Antibody replacements against a Streptosporangium acyl carrier protein

The binder, an antibody Fv, covers a patch of helices and loops on an acyl carrier protein from Streptosporangium. This surface mixes exposed hydrophobic side chains with arginines, acidic residues and a serine.

Target: MELNERVTETVIRLLADVLPGGMDLTPQSSLREHGLDSISAVRVWFELQREFSLDLPVEKLGECANPAQLAACVIEELDGAPEGGPHGEPREGHSQPT

Starting binder: VH: QVQLQESGAELVRPGASVKLSCKASGYTSAFSTMNWVKQRPGQGLEWIGNINPETGIINYNQKFKDKATLTVDKSSNTAYIQLSSPTSEDSAVYYCTRDEQVHTYWGQGTTLTVSA VL: DIQLTQSPALMSASPGEKVTMTCSASSSVVDVYWYQQKPRSSPKPWIYLTSKLESGVPARFSGSGSGTSYSLTISSMEAEDAATYYCQQHYKGTSTFGGGTKLELK

Predicted starting complex, target first:
């Protein structure tokens, strides 16, 4: 049960690194009122993809108003990610990240 | 797609009031910003500043903080740049741009000429 | 303020040549963005997030780099690639452009 807390803490840490005066963030803090711009938001989105080894839909970026919503997007993708026992990383023509 | 409609070319005397506009249309996201960029003839690009149309939060390049004032009119989706005490150094093309998720959209530019 | 220095300021290349130009930051940045500008035209977004090509940009273009050192590469010069290229960075709400590299067809 630490996954939700870890994701939320990671989201807040990444946001604090890109926001002017990012020390005040809570999971419910308004990202717009804290000065998040689209470039910084996209950066955080790609960092989350690397941190959690996910392919997050960029279209959902504009739907997230606070850190809790961004964390929920990450958790939703973790729940939907392929799980597959020993084959871990299926390689079957899944080759075109762009 | 975002579309940007800039105001037309202007010719003004030094010190005259100058306010350029940029109307945005099309889908916009919660974090998009309007930016202004200056380019003098034969020279490079200078970022002036940006404004978030929803929150009114503004960031300036320090070089332009005493020269430019950025505002928005939310009801018309229009961003403005006002230049204080224009001189010939302010003669340039002024571009508005909009950052929207991973993409930046550019207007066609407004030419300002400041001449005696 | 983070300053971006582009090198060289002016270069030329024959069709088919490999072209590389650089964008150096005065301190570490996260990503750079590249723009192509032809005379009497507005700049066109070309490469975003250091390495991702904008829609319609030919595959012969690539971008790379990290920290303070970034580059734009054309694997095989074509006549239509002659233009001025600018890099840009964003950091905590503000932005700066490099001075540009003018690429001419030799």
């Amino acid at each position: 049960m630490e996954l939700n807390e870890r994701v939320t803490e990671t989201v807040i840490r990444l946001l604090a690194d890109v926001l002017p005066g990012g020390m005040d963030l809570t999971p419910q803090s308004s990202l717009r009122e804290h000065g998040l711009d689209s470039i910084s938001a996209v950066r955080v989105w790609f960092e989350l993809q690397r941190e959690f080894s996910l392919d997050l839909p960029v279209e959902k970026l504009g739907e997230c108003a606070n850190p809790a919503q961004l964390a929920a997007c990450v958790i939703e993708e973790l729940d939907g990610a392929p799980e597959g026992g020993p084959h871990g990383e299926p390689r079957e023509g899944h080759s075109q990240p762009t | 797609q975002v579309q940007l409609q800039e105001s037309g070319a202007e010719l003004v005397r030094p010190g005259a009031s100058v306010k350029l506009s940029c109307k945005a249309s099309g889908y916009t996201s919660a974090f998009s910003t309007m930016n202004w960029v200056k380019q003098r003839p034969g020279q490079g690009l200078e970022w002036i500043g940006n404004i978030n149309p929803e929150t009114g939060i503004i960031n300036y390049n320090q070089k332009f903080k005493d020269k430019a004032t950025l505002t928005v009119d939310k009801s018309s989706n229009t961003a403005y740049i006002q230049l204080s005490s224009p001189t010939s150094e302010d003669s340039a093309v002024y571009y508005c741009t909009r950052d929207e998720q991973v993409h930046t959209y550019w207007g066609q530019g407004t030419t300002l000429t400041v001449s005696a | 303020d983070i300053q971006l220095t582009q090198s060289p300021a002016l270069m030329s290349a024959s069709p088919g040549e490999k072209v590389t130009m650089t964008c150096s930051a005065s301190s570490s940045v996260v990503d750079v963005y590249w723009y192509q500008q032809k005379p009497r035209s507005s700049p066109k977004p070309w490469i975003y997030l250091t390495s991702k090509l904008e829609s319609g940009v030919p595959a012969r273009f690539s971008g790379s780099g990290s920290g303070t050192s970034y580059s734009l590469t054309i694997s095989s010069m074509e006549a239509e690639d002659a233009a001025t290229y600018y890099c840009q960075q964003h950091y905590k709400g503000t932005s700066t452009f490099g001075g540009g590299t003018k690429l001419e067809l030799k």

All structures here are computed, and the binding outcomes come from assessing those models, with nothing measured. Numbering is sequential along each chain, not by an antibody scheme. Binder residues are marked heavy or light; unmarked residues are the target's. Each variant is made from, and compared with, the best design so far, called the reference.

1. Light D31 forms a salt bridge with R43, and light K92 rests against V18. Is light D31G + light K92R a gain, a loss or neutral for binding? Prediction: a loss. The variant cannot be placed reliably on the target, so its contacts are unknown. Glycine cannot keep the salt bridge, a plausible cause, though the two replacements are not separated.

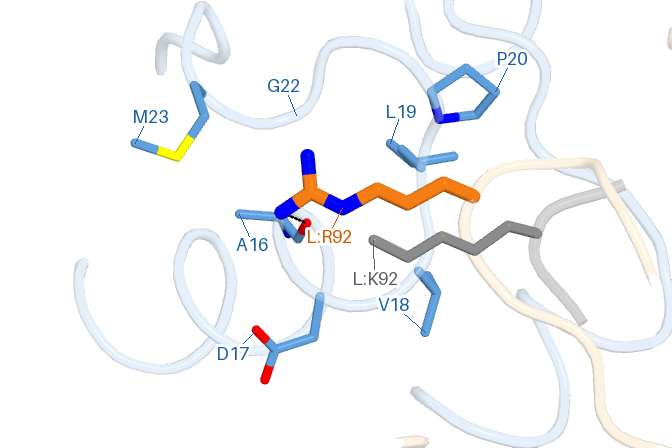
Light K92R near target V18, L19 and P20, with the old side chain gray, the new one orange and target residues blue. Throughout, dashed lines are the polar contacts of just the one model drawn; the text follows the consensus of the predictions, so the two can differ.

2. Light D31 pairs with R43, light Y33 lies against I39, and light Y91 has no lasting contact. What is the expected effect of light D31P + light Y33E + light Y91F? Prediction: greatly diminished binding. No dependable arrangement emerges. Removing a salt bridge while putting a charge beside hydrophobic I39 may be costly.

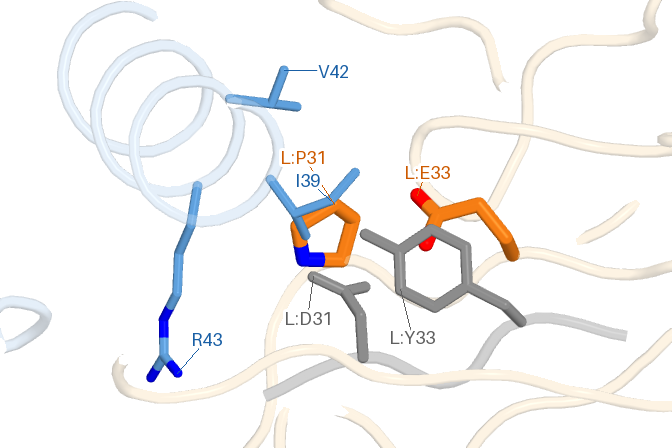
Light D31P + light Y33E near target I39, V42 and R43.

3. Heavy F31 touches R32, L36, D37, S38 and G62, and its backbone hydrogen-bonds to that of S38. Heavy T33 grazes D37. Does heavy F31L + heavy T33P damage binding? Prediction: it doesn't; binding is about the same, and the reference stays. Leucine keeps L36, D37, G62 and the backbone bond, while proline settles against D37. A smaller hydrophobic side chain seems adequate in this pairing.

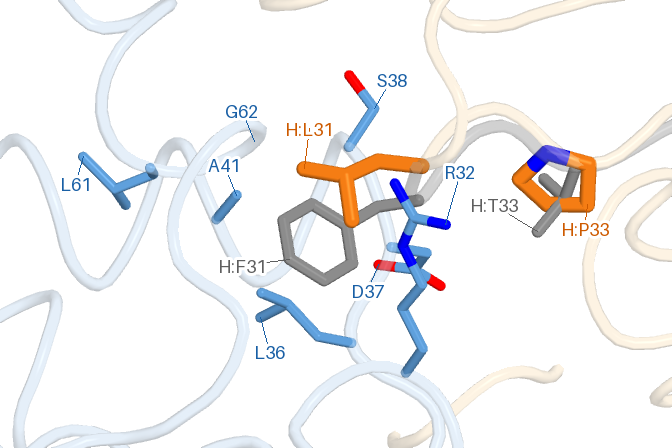
Heavy F31L + heavy T33P near target L36, D37, S38 and G62.

4. Light K52 leans on F46, while light H90 touches I39 and has a backbone hydrogen bond to R43. Any binding penalty from light K52M + light H90I? Prediction: yes, a large one. The modelled complex is too uncertain to show why. Both replacements remove polar groups, but neither can be blamed individually.

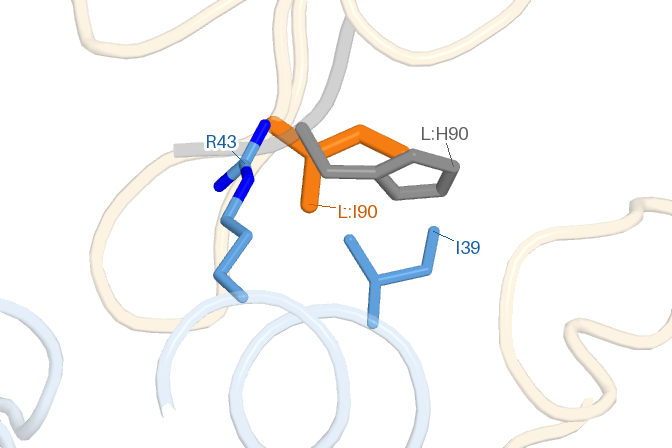
Light H90I near target I39 and R43.

5. Heavy E54 forms a salt bridge with R32, and heavy Q101 only brushes S38, I39, V42 and V58. Does heavy E54D + heavy Q101W bind more tightly or more loosely than the reference? Prediction: far more tightly, and both replacements enter the reference. Tryptophan covers A41, V42, V58, L61 and G62, with a backbone hydrogen bond to S38. Aspartate makes no consistent contact in this model. Burying a largely nonpolar patch under the broad ring probably helps, although neither replacement is tested alone.

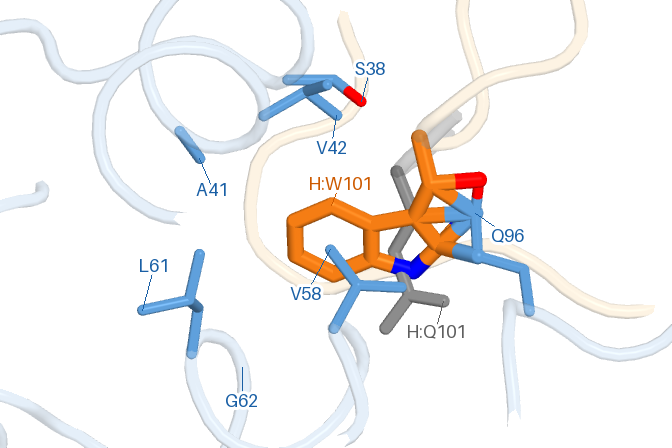
Heavy Q101W near target A41, V42, V58, L61 and G62.

6. Heavy F31 now contacts L31, R32, L36, D37 and G62 and keeps its S38 bond. Light K92 lies along L19 and P20. Is heavy F31D + light K92V a gain, a loss or neutral? Prediction: a large loss. No reliable binding geometry is found. Aspartate may be repelled by D37, and valine may be too short to reach the L19 loop.

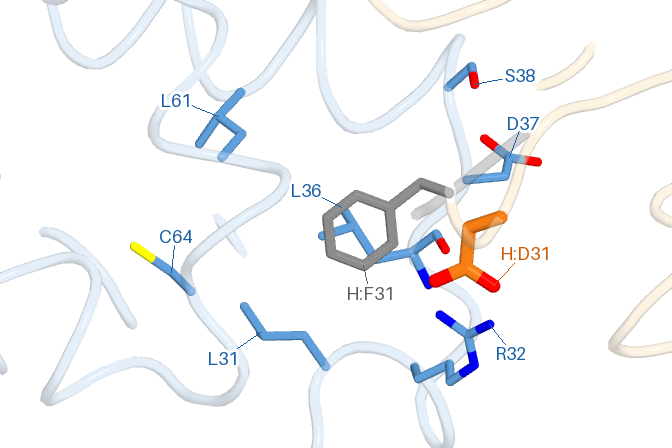
Heavy F31D near target L31, R32, L36 and D37.

7. Heavy A30 grazes R32, heavy I57 skims R32, E33 and G35, and light D31 pairs with R43. What effect is expected from heavy A30F + heavy I57L + light D31E? Prediction: diminished binding. The new phenylalanine reaches R32 and G62, but heavy F31 loses target L31 and R32. Leucine changes little. Glutamate touches R43 without the salt bridge and approaches E47, so its extra length may trade attraction for repulsion.

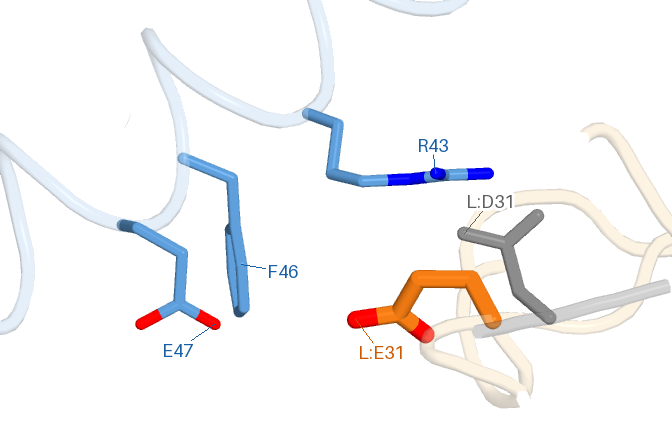
Light D31E near target R43, F46 and E47.

8. Heavy I57 lightly touches R32, E33 and G35, and light G93 just reaches D37. Does heavy I57R + light G93I damage binding? Prediction: it does; binding suffers. Arginine hydrogen-bonds to the E33 backbone and meets G35, while isoleucine meets P20. However, heavy F31 loses target L31 and R32, and heavy W101 loses L61. The gains at the edge may come at the expense of the central fit.

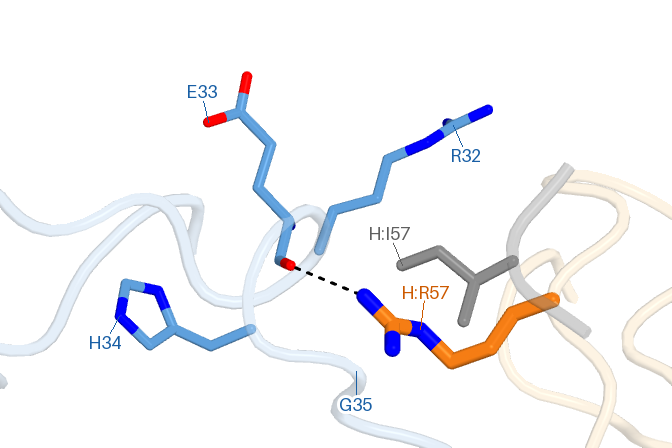
Heavy I57R near target R32, E33 and G35.

9. Heavy T55 rests on R32, heavy V102 rests on V42, and light V29 has no stable target contact. Any binding penalty from heavy T55S + heavy V102L + light V29I? Prediction: none; it's a bonus, and all three are carried forward. Leucine spans V42 and V58, serine keeps R32, and isoleucine still makes no lasting contact. Leucine's longer hydrophobic reach may contribute, even though heavy F31 gives up R32 and heavy W101 gives up V42.

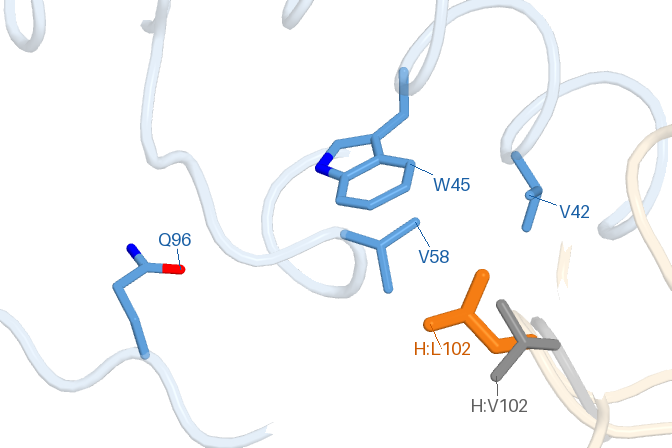
Heavy V102L near target V42, W45 and V58.

10. Heavy F31 lies against L36, D37, S38 and G62, and heavy D99 against I39. Does heavy F31T + heavy D99H bind more tightly or more loosely? Prediction: neither; it binds about as well, and the reference stays. Threonine keeps D37 and the S38 backbone bond and adds another hydrogen bond to S38. Histidine keeps I39. Elsewhere, heavy L102 gains W45 and light V30 bonds to R43, while heavy W101 loses L61 and its S38 bond. The gains and losses apparently balance.

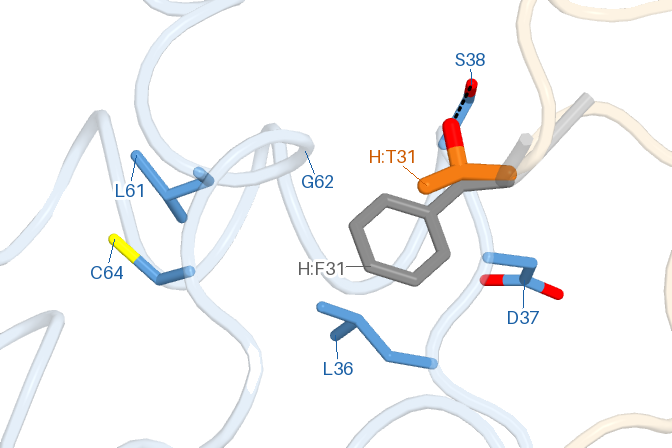
Heavy F31T near target L36, D37 and S38.

11. Heavy F31 covers L36 through S38 and G62, and heavy T33 brushes D37. Heavy D54 now holds R32 by a salt bridge and a backbone hydrogen bond. Is heavy F31Y + heavy T33P + heavy D54T a gain, a loss or neutral? Prediction: a loss. Tyrosine keeps similar packing and bonds to the C64 backbone, and proline only grazes D37. Threonine lets go of R32, and losing that charge pair may outweigh the additions.

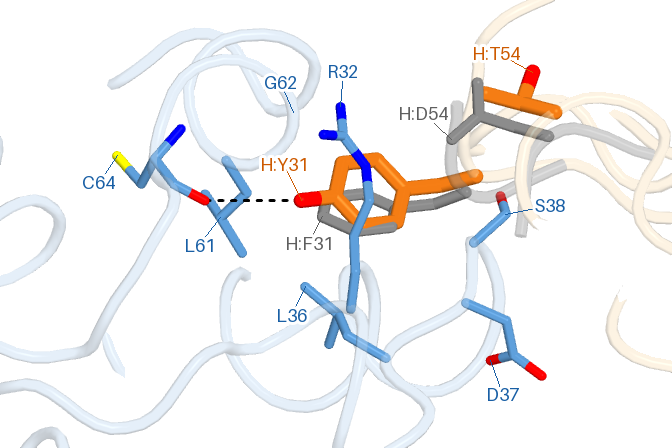
Heavy F31Y + heavy D54T near target R32, D37, S38 and C64.

12. Heavy W101 covers A41, V58, E59, L61 and G62 and bonds to S38. Light K92 runs along V18, L19 and P20. What is the expected effect of heavy W101S + light K92R? Prediction: diminished binding. Serine keeps only the backbone bond to S38. Arginine touches L19 and hydrogen-bonds to the A16 and L19 backbones, which apparently cannot make up for the missing ring.

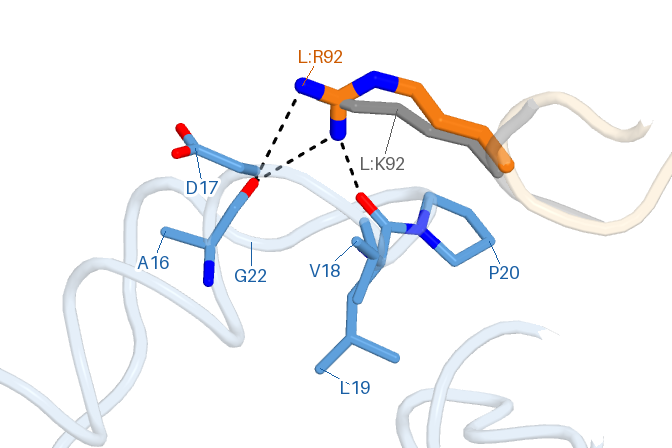
Light K92R near target A16, V18, L19 and P20.

13. Heavy F31 contacts L36, D37, S38 and G62, and light L49 contacts R43 and F46. Does heavy F31G + light L49F damage binding? Prediction: it does, severely. Glycine retains only the S38 backbone bond. The new phenylalanine meets V42, W45 and F46, but heavy S55 loses R32, heavy W101 loses E59 and light Y33 loses I39. Glycine may leave a gap and loosen its loop, or the added ring may displace neighbors.

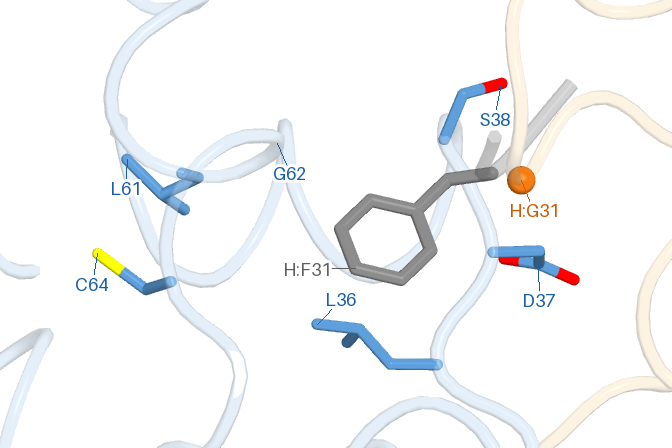
Heavy F31G near target L36, D37, S38 and G62.

14. Heavy S32 skims S38, heavy W101 bonds to S38 and fills the patch around V58 and L61, and light K92 touches V18 through P20. Any binding penalty from heavy S32D + heavy W101V + light K92Y? Prediction: yes, a large one. Aspartate hydrogen-bonds to S38, and tyrosine keeps the lysine's partners. Valine reaches only S38, V42 and V58 and lacks the backbone bond. It is probably too small for this patch, and the new acid may also be costly to bury.

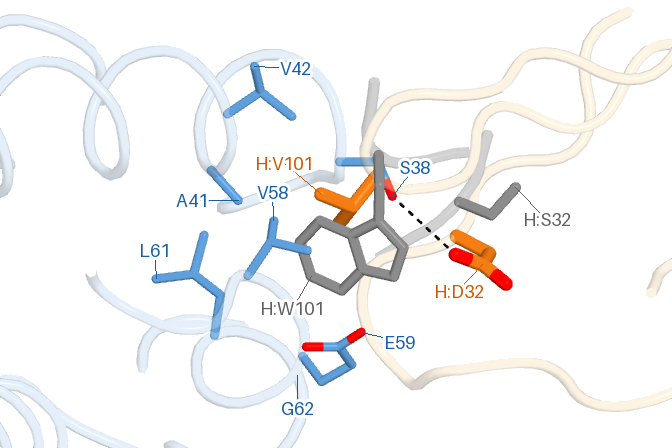
Heavy W101V + heavy S32D near target S38, V42, V58 and L61.

15. Heavy S32 has a glancing contact with S38, and heavy S55 sits against R32. Does heavy S32Y + heavy S55D bind more tightly or more loosely? Prediction: far more loosely. Tyrosine finds no steady partner, and aspartate hardly reaches R32 despite their opposite charges. Heavy F31 loses its S38 backbone bond and heavy W101 loses L61, suggesting that the heavy chain loops are pushed out of position.

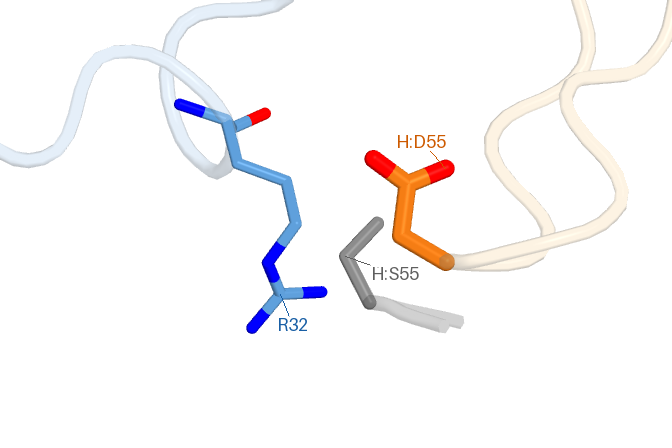
Heavy S55D near target R32.

16. Heavy H103 has no lasting target contact, and light V30 just brushes R43. Is heavy H103T + light V30D a gain, a loss or neutral? Prediction: a gain, and both replacements join the reference. Aspartate lies against R43 and forms a salt bridge, while heavy W101 regains V42. A second acid beside this arginine is a plausible reason, though threonine, also without a lasting contact, could act indirectly.

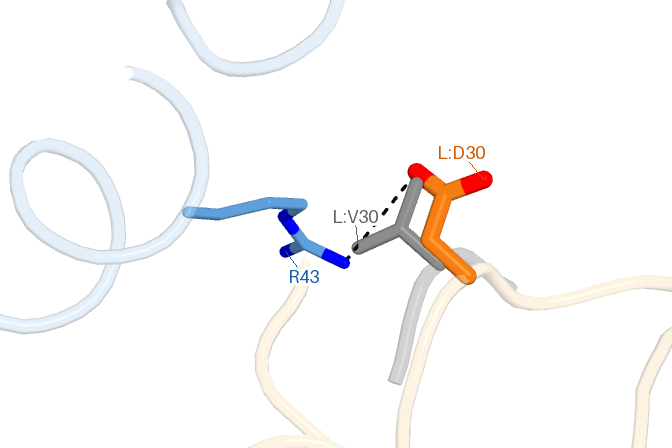
Light V30D near target R43.

17. Heavy S29 has no regular partner on the target, and light K92 touches V18, L19 and P20. What effect is expected from heavy S29F + light K92R? Prediction: essentially none, so the reference stays. Phenylalanine reaches S38. Arginine keeps L19 and P20 and exchanges V18 packing for hydrogen bonds to the A16 and L19 backbones. Such bonds may do little more than replace bonds to water.

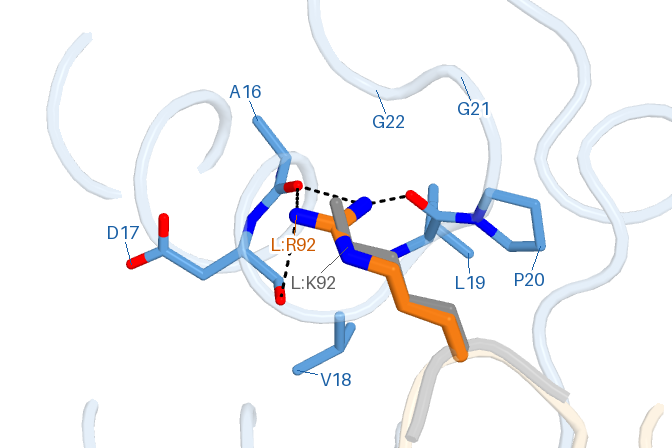
Light K92R near target A16, L19 and P20.

18. Light E54 makes no consistent contact, and light K92 again lies along V18 through P20. Does light E54Q + light K92R damage binding? Prediction: it doesn't; binding is stable, and the reference is kept. Glutamine finds no partner, and arginine again bonds to the A16 and L19 backbones while touching L19 and P20. Either long basic side chain seems to suit this edge.

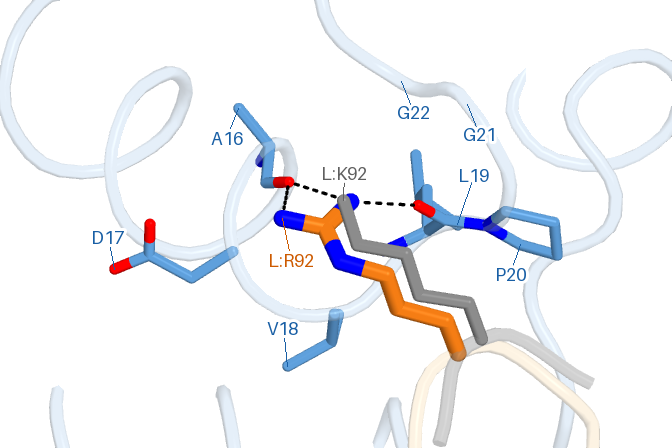
Light K92R beside target A16, V18, L19 and P20.

The best design overall is variant 16, which is predicted to bind far better than the start and has a confidently modelled interface. It carries heavy E54D + heavy T55S + heavy Q101W + heavy V102L + heavy H103T + light V29I + light V30D.

Final binder: VH: QVQLQESGAELVRPGASVKLSCKASGYTSAFSTMNWVKQRPGQGLEWIGNINPDSGIINYNQKFKDKATLTVDKSSNTAYIQLSSPTSEDSAVYYCTRDEWLTTYWGQGTTLTVSA VL: DIQLTQSPALMSASPGEKVTMTCSASSSIDDVYWYQQKPRSSPKPWIYLTSKLESGVPARFSGSGSGTSYSLTISSMEAEDAATYYCQQHYKGTSTFGGGTKLELK

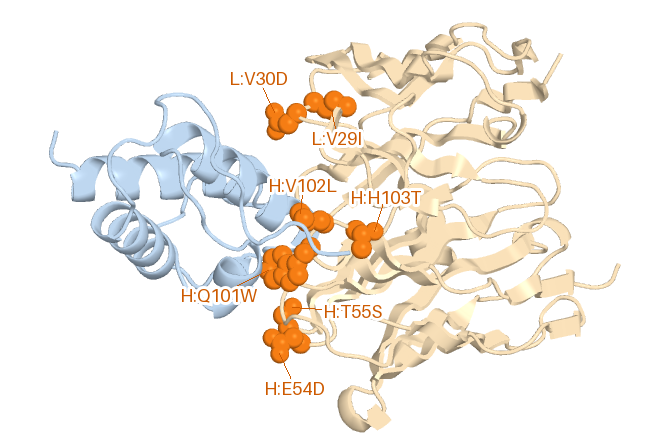
The whole final complex, with the target pale blue, the binder pale orange and side chains that differ from the start as orange spheres.

What this target wants must be inferred, since every variant combines replacements. The predictions favor a large aromatic at heavy 101 over V58, L61 and G62, with leucine at heavy 102 against V42. They also favor short acids facing the target's arginines: heavy D54 at R32, and light D30 and light D31 at R43.

At heavy 31, the models favor a backbone bond to S38 and an uncharged side chain against D37. Phenylalanine serves, as do leucine and threonine in the pairings tried. Heavy D99, light Y33 and light H90 surround I39, light L49 and light K52 cover F46, and lysine or arginine at light 92 follows L19 and P20.

The predictions weigh against variants that shrink heavy 101, put glycine or aspartate at heavy 31, place a bulky or charged residue at heavy 32, or replace light D31, light Y33 or light H90. They favor new contacts at the edge only when the central packing and the salt bridges survive.